# Mutating a minibinder against a HalOD1 domain

The target was a HalOD1 output domain-containing protein from Haloarculaceae.

Target sequence: MASESSRTPGGASGLDRADPGDVIEDVAQVEDGRTLYIAHHDVEEDGLTVTLSLALAAAADSSPTEFLPRFQEYVDPDALDRMFRPQPNGDLRKGGPFQLSIEEYDVEIFNTGRIEIRE

Starting binder: RDRFRFTRRVDEDGTIHISFVLENDPVPRLKFEMTLDPNANGDDRDIIDDALRLALTFREGAARRR

The predicted pose of the binder on its target:
């Protein structure tokens, strides 16, 4: 019973996965035992691909620095970011979700910036 | 040996439908459908070019699997 617990500064910011975990807004279990991770890209920022990569790394319980280079072999980050940029008049683009399956993860990205990753 | 398909169709009202699919068995896979309203703005060519580039980059990455 001897393990001294935390000496670490736990205050208002005790997050260990600050970068990857920061983009995950919710985690839910679907009926089939799959896990649904929900993230949101801020449409005011360029960088949807970074947000997606961080969310995938968090879902995979993996380092983003190891995951990002592999991801970019499949996805042109500039093209993906431009597709989800608001229209010149400021309105969101119209369309169905972007669907991507890499490894065991099924990803849907909505024009609102919502990202859904299943398992 | 991927199954790549990129389709562009224009409806009677001018709405543009873009669909692209790349399927490898079992993964990786890419599927995207988008509608462009020509009355909303004038960036349709830029978006179509980006969609095609995204699909081709994905195809190339899938082909480089070990």
């Amino acid at each position: 019973m001897a393990s001294e617990s935390s000496r670490t500064p736990g205050g208002a910011s005790g997050l260990d996965r600050a970068d990857p975990g920061d983009v995950i807004e919710d985690v839910a279990q679907v009926e089939d035992g799959r896990t649904l991770y929900i993230a949101h890209h801020d449409v005011e920022e360029d960088g949807l691909t970074v947000t997606l990569s961080l969310a995938l790394a968090a879902a995979a319980d993996s380092s983003p620095t190891e995951f990002l280079p592999r991801f970019q072999e499949y996805v042109d980050p500039d093209a993906l970011d431009r597709m989800f940029r608001p229209q010149p008049n400021g309105d969101l683009r119209k369309g169905g979700p972007f669907q991507l399956s890499i490894e065991e993860y099924d990803v849907e990205i909505f024009n609102t910036g919502r990202i859904e990753i299943r398992e | 040996r991927d199954r790549f398909r990129f389709t562009r169709r224009v409806d009677e009202d001018g709405t543009i439908h873009i669909s692209f699919v790349l399927e490898n068995d079992p993964v990786p896979r890419l599927k995207f459908e988008m509608t462009l309203d020509p009355n909303a703005n004038g960036d349709d060519r830029d978006i179509i070019d980006d969609a095609l580039r995204l699909a081709l980059t994905f195809r190339e990455g899938a082909a480089r699997r070990r």

Every structure here was computed, and every verdict on binding came from a prediction of the interface rather than a measurement.

## 1. D46E and L56R

D46E with L56R left predicted affinity about level with the starting design, which remained the baseline. Neither position in the binder's helix made steady contact with the target before or after, which probably explained why a longer acid and a new positive charge were tolerated.

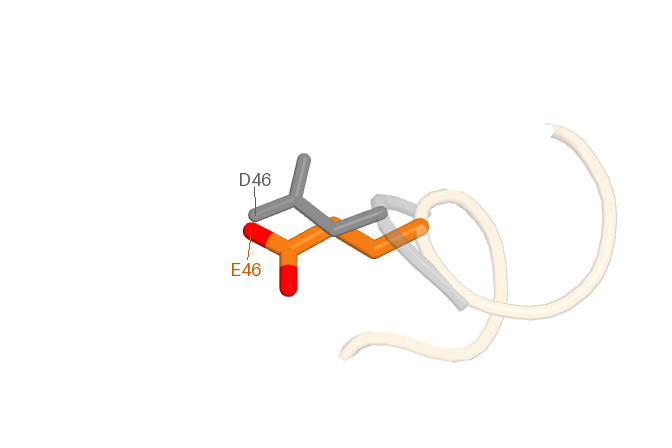
D46E, with no target residue near enough to draw; close-ups show old side chains in gray, new ones in orange and target residues in blue. Throughout, dashed lines are the polar contacts of just the one model drawn; the text counts only contacts that most of the models share.

## 2. L30K and R65K

The mutant carrying L30K and R65K was expected to be a far weaker binder, and it could not be placed reliably on the target. In the baseline, L30 on the binder's third strand lay against target F98 and L100, while helix residue R65 only grazed target Y74. Putting a charge into that hydrophobic strand contact was the likelier cause.

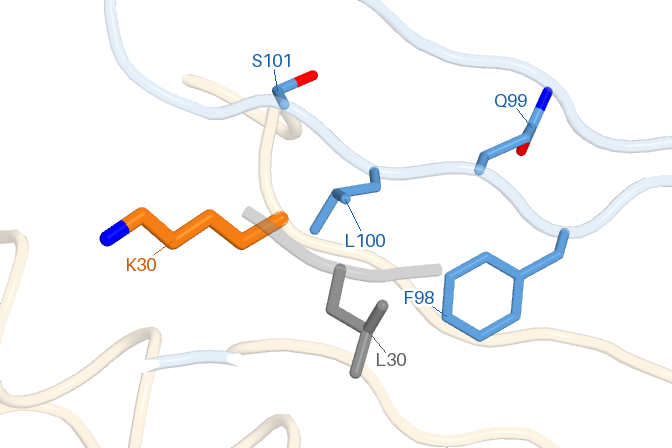
L30K, superimposed on the baseline pose, beside target F98, Q99, L100 and S101.

## 3. K31L and F58T

With K31L and F58T, predicted affinity fell sharply, and no dependable bound arrangement emerged. Binder K31 had paired with target Q99 through the backbone, which leucine could also do in principle. Helix residue F58 had rested against target Y74, L100 and I102, a nonpolar surface that small, polar threonine probably could not cover.

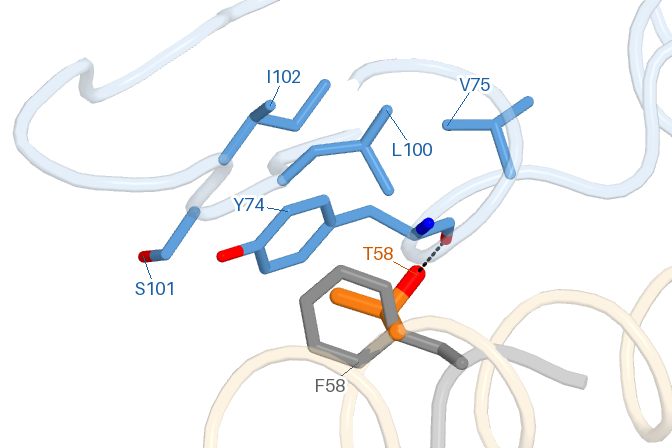
F58T with target Y74, V75, L100 and I102.

## 4. L30W and T35S

L30W and T35S, both in the third strand, made little difference to predicted affinity, and neither was kept. Tryptophan retained leucine's contacts with target F98 and L100, suggesting room for a larger hydrophobic side chain. Binder S35 gained a backbone hydrogen bond to target K94, while binder P28 lost contact with target Y74.

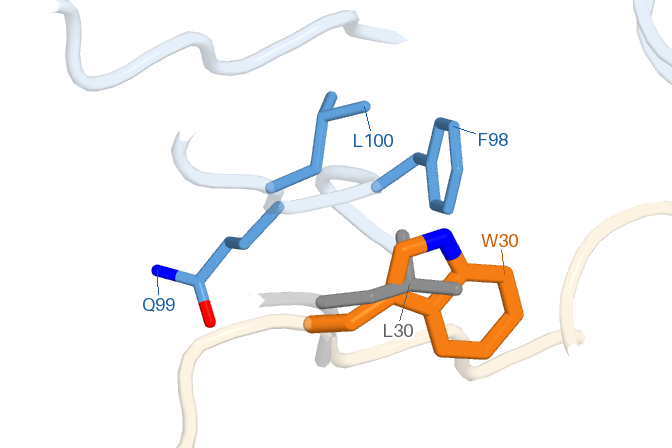
L30W beside target F98, Q99 and L100.

## 5. R53K and F58L

The helix mutations R53K and F58L gave a poorer predicted binder. Lysine touched target D76 but, like arginine, left a positive charge near target R82. Leucine kept the backbone hydrogen bond and packing with target Y74, yet no longer reached target L100 or I102. Hydrophobicity without the ring's reach seemed insufficient, although F58L was not tested alone.

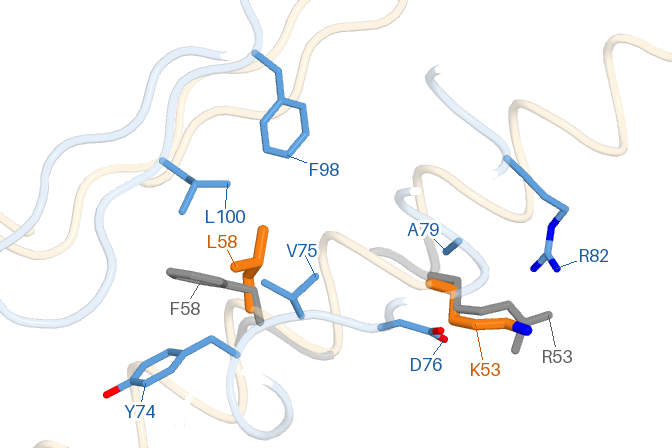
F58L and R53K with target Y74, D76, R82 and L100.

## 6. L30R and F32D

Predicted affinity dropped steeply with L30R and F32D, leaving the binder's placement uncertain. The original side chains had formed a nonpolar face of the third strand, together covering target M83, P97, F98 and L100. Burying charged groups there would mean stripping away their water, a plausible penalty that also fitted the L30K mutant.

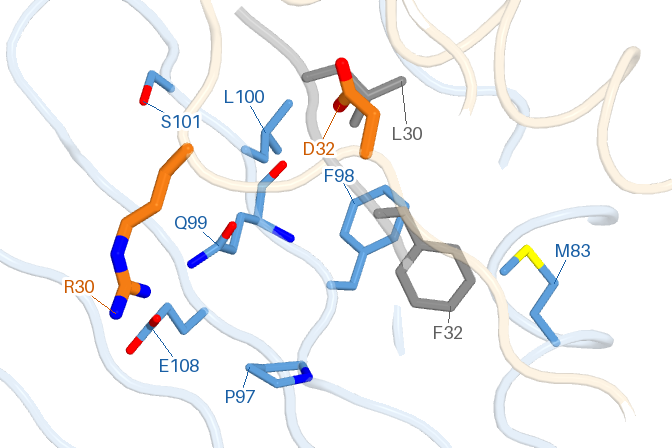
F32D and L30R, superimposed on the baseline pose, near target M83, P97, F98 and L100.

## 7. E33R and D50N

Combining E33R with D50N lowered predicted affinity. On the binder's strand, position 33 lost its backbone hydrogen bond to target G96. On its helix, neutral N50 still touched target A79 and R82 and added M83, but gave up the salt bridge to R82. Either loss could have contributed.

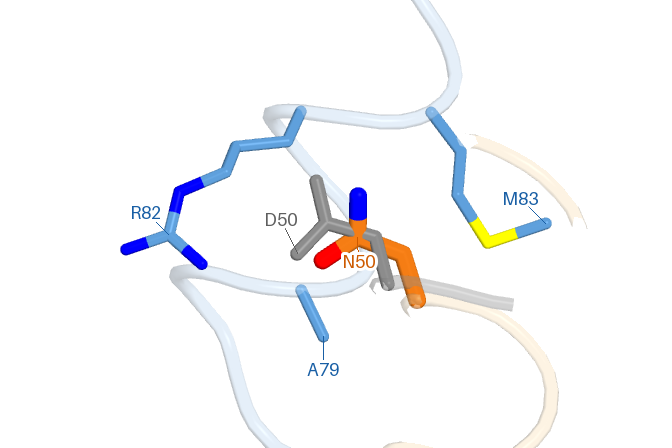
D50N beside target A79, R82 and M83.

## 8. V27H and G61V

The V27H and G61V mutant was expected to bind about as well as the baseline, which stayed in place. In the binder's loop, histidine replaced packing against target E103 with a hydrogen bond to its backbone. In the helix, valine settled against target E73 and Y74. Packing lost at binder D50 and T57 may have offset these gains.

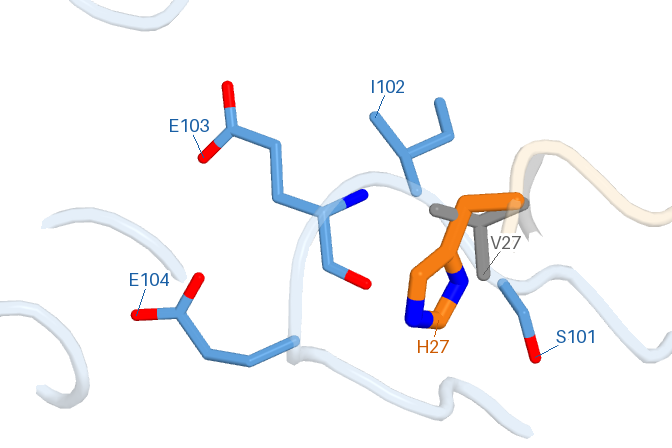
V27H near target S101, I102, E103 and E104.

## 9. V27R, F32Q and T57L

Together, V27R, F32Q and T57L made a poorer predicted binder. Arginine gained hydrogen bonds to the backbone of target E103 and Y105 and a salt bridge to D106, while leucine added contact with target Y74. Glutamine, however, lost target P97 and put a polar amide against M83 and F98. That mismatch may have outweighed the new interactions.

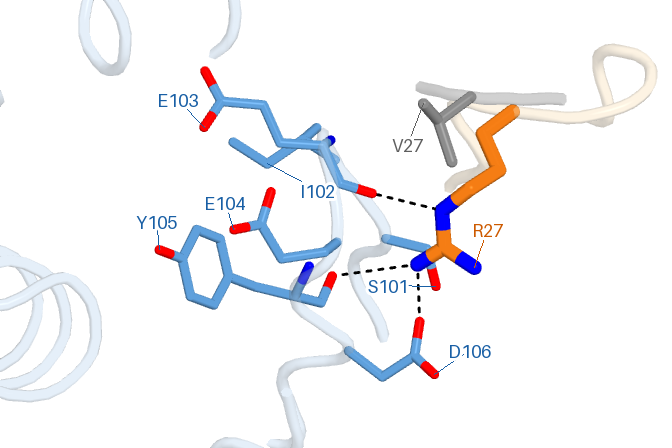
V27R with target E103, Y105 and D106.

## 10. K31T, F32V and D50Y

Predicted affinity fell with K31T, F32V and D50Y. Threonine preserved the backbone pairing with target Q99, and tyrosine exchanged the salt bridge to target R82 for a hydrogen bond. Valine reached only target F98, where phenylalanine had also covered M83 and P97. The smaller hydrophobic contact was a reasonable suspect, though the three effects could not be separated.

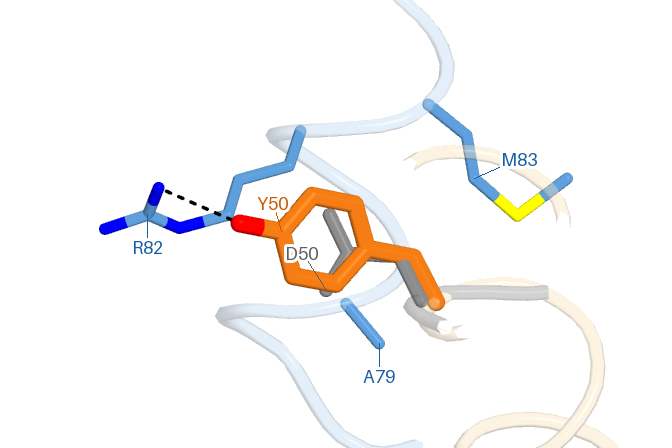
D50Y beside target A79, R82 and M83.

## 11. K31R, L54A and F58I

K31R, L54A and F58I produced a much poorer predicted binder with no trustworthy placement. Binder L54 had nestled among target V75, A79, L80, M83 and F98. Trimming it to alanine while removing the ring at position 58, one helical turn away, probably hollowed out the interface. K31R was chemically the mildest change.

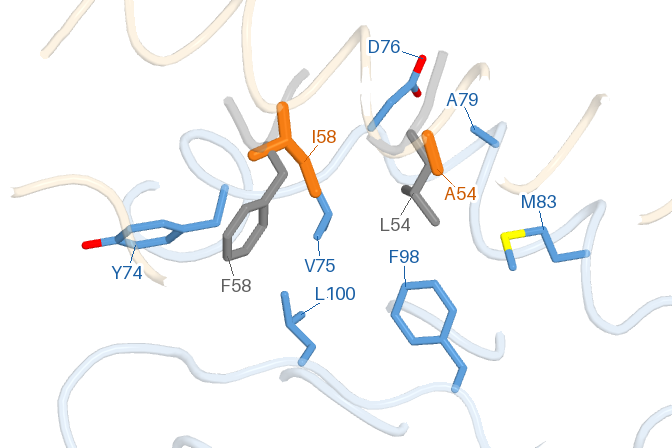
L54A and F58I with target Y74, V75, A79, M83, F98 and L100.

## 12. K31R, T35E and D50A

With K31R, T35E and D50A, predicted affinity rose, and this mutant became the baseline. Arginine kept the backbone pairing with target Q99, and glutamate added packing and a backbone hydrogen bond with target K94. Alanine stayed against target A79 and R82 without the salt bridge, while binder R53 gained one with target D78.

The acid at position 50 was therefore dispensable in this setting, and small, helix-favoring alanine may have suited the site. No mutation could take sole credit, particularly as the K94 bond had appeared in mutant 4 without a net benefit.

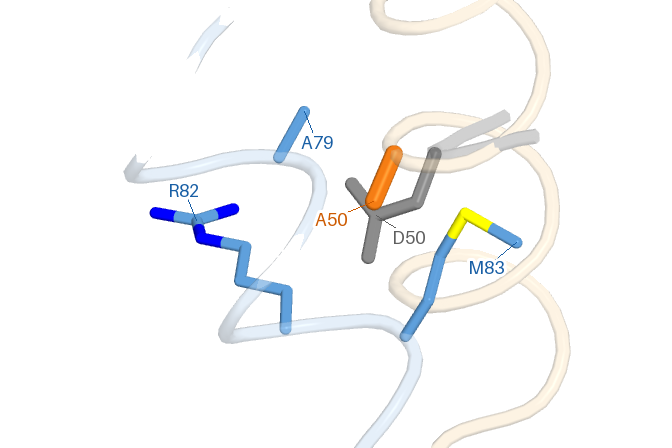
D50A beside target A79, R82 and M83.

## 13. E33L, I47T and A50V

Adding E33L, I47T and A50V to the new baseline reduced predicted affinity. Leucine kept the backbone bond to target G96, threonine replaced packing against target R93 with a hydrogen bond, and valine additionally reached target M83. Elsewhere, binder D43 lost its salt bridge to target R93, and binder A51 and L54 lost some packing, perhaps because the helix sat less snugly.

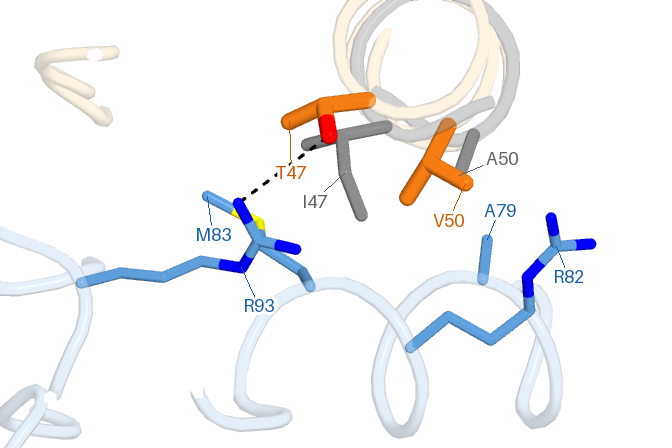
A50V and I47T with target A79, R82, M83 and R93.

## 14. R31Q, I47Y and R53L

The mutant with R31Q, I47Y and R53L was expected to be a weaker binder. Glutamine maintained the pairing with target Q99, and tyrosine added packing and a hydrogen bond at target M83. Leucine touched target D76 and A79 but forfeited arginine's salt bridges to D76 and D78. A nonpolar group may have been a poor partner for that acidic patch.

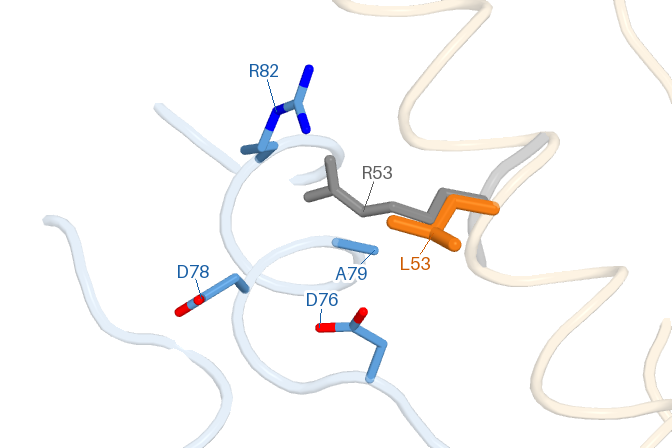
R53L near target D76, D78, A79 and R82.

## 15. I47V and G61A

I47V and G61A yielded a better predicted binder, and both joined the baseline. The shorter valine only brushed target R93, while binder D43 gained a salt bridge to target R82. Alanine rested against target Y74, which glycine had scarcely reached. It may also have steadied the helix, but its contribution was not isolated, and valine had made a similar contact in mutant 8 without a net gain.

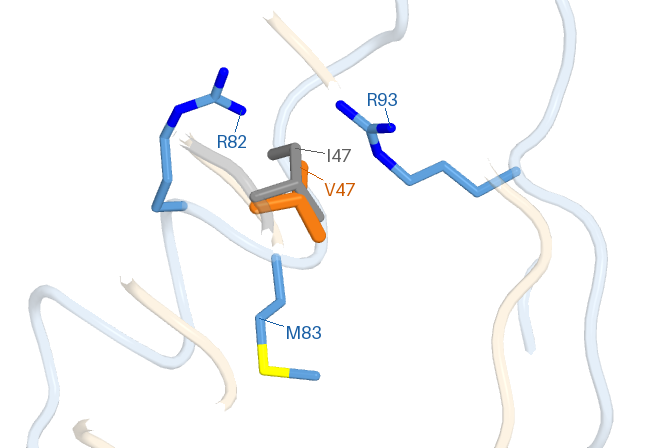
I47V with target R82, M83 and R93.

## 16. E33N, L54Q and F58V

A large fall in predicted affinity followed E33N, L54Q and F58V. Asparagine made a backbone bond to target G96. Glutamine hydrogen-bonded to the backbone of target Y74 and D76 but lost much of leucine's packing, including target A79 and L80. Valine touched target L100 in place of Y74 and I102. The new polar bonds apparently could not replace the hydrophobic fit.

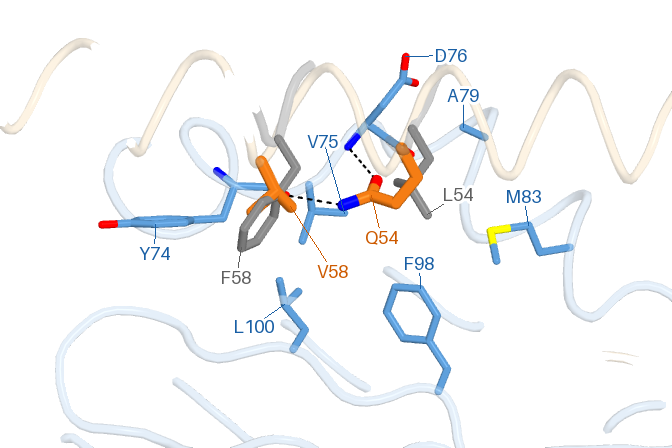
L54Q and F58V with target Y74, D76, A79, M83, F98 and L100.

## 17. R29V and R65H

Predicted affinity held roughly steady with R29V and R65H, so the baseline was unchanged. Valine kept the strand's hydrogen bond to target S101, as was reasonable for a bond between backbones. Near the helix end, histidine stayed against target Y74 and traded a salt bridge with target E73 for a hydrogen bond.

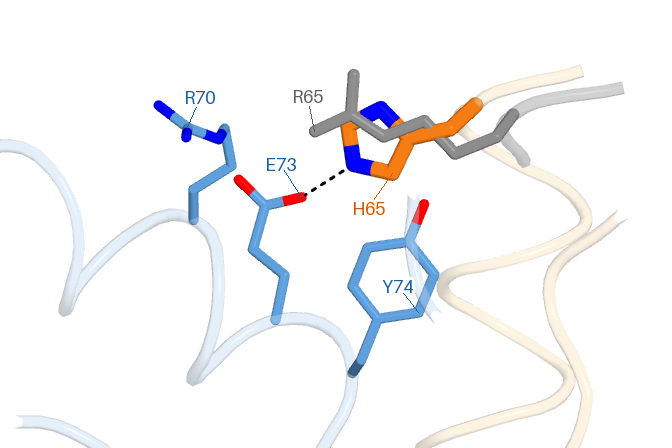
R65H near target R70, E73 and Y74.

## 18. R29M, F32Y and F58E

R29M, F32Y and F58E were expected to make a far weaker binder, and its position on the target was unresolved. Since position 29 had tolerated valine, suspicion fell on the other two. Glutamate brought a charge where phenylalanine had met target Y74 and I102, and tyrosine added a hydroxyl to a ring that had faced target M83 and F98.

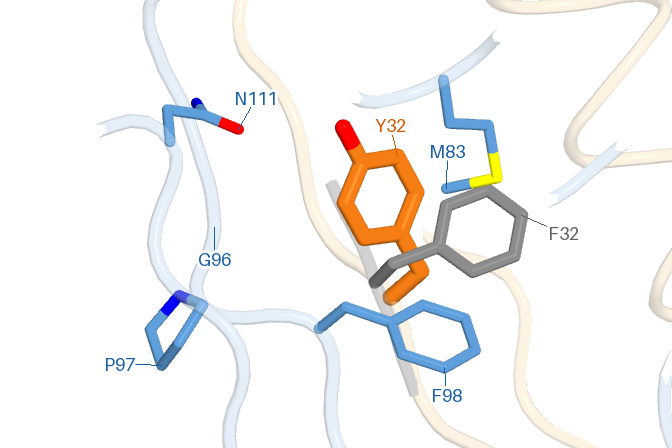
F32Y with target M83, G96, P97, F98 and N111.

## 19. E33N and L54Q

E33N with L54Q gave a much poorer predicted binder, even with F58 intact. Binder position 33 made only glancing contacts before and after. Glutamine again bonded to the backbone of target Y74 and D76 while losing A79 and L80, and binder M34 lost target M83 and R93. A polar group in the central hydrophobic site was the likeliest explanation, though E33N could not be excluded.

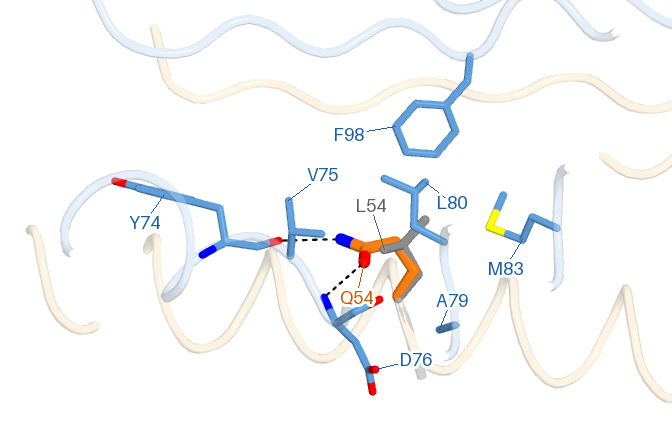
L54Q among target Y74, V75, D76, A79, L80, M83 and F98.

## The final design and what the target favored

The best design was mutant 15, which carried K31R, T35E, I47V, D50A and G61A and was expected to be a far stronger binder than the starting design.

Final binder: RDRFRFTRRVDEDGTIHISFVLENDPVPRLRFEMELDPNANGDDRDVIDAALRLALTFREAAARRR

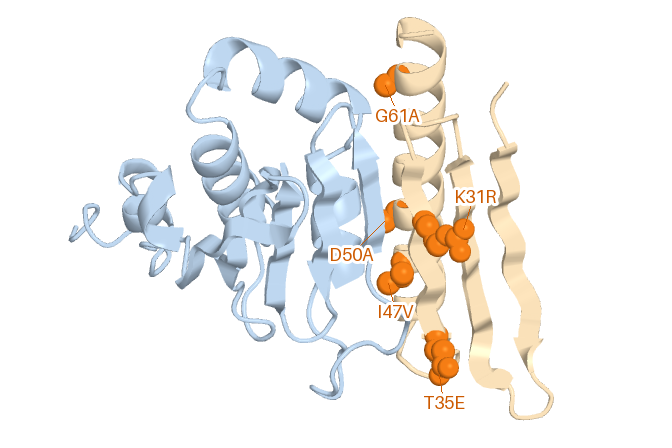
The final complex, with the target in pale blue, the binder in pale orange and side chains that differ from the start as orange spheres.

The predictions favored a hydrophobic core built on four binder positions. On the helix, L54 filled the site around target V75, A79, L80, M83 and F98, while F58 spanned target Y74 and I102. On the strand, F32 covered target M83 and F98, and position 30 accepted leucine or tryptophan against target F98 and L100.

Beside this core, binder positions 29, 31 and 35 paired with the target's backbone and did so with varied side chains. The favored combinations had compact residues along the helix, V47, A50 and A61, and retained D43 near target R82 and R93.

Because mutations always came in groups, the rules for single positions remained inferences. Taken together, the predictions argued against charge at binder position 30 and against smaller or more polar side chains at 32, 54 and 58, even when the mutant gained hydrogen bonds or salt bridges in return.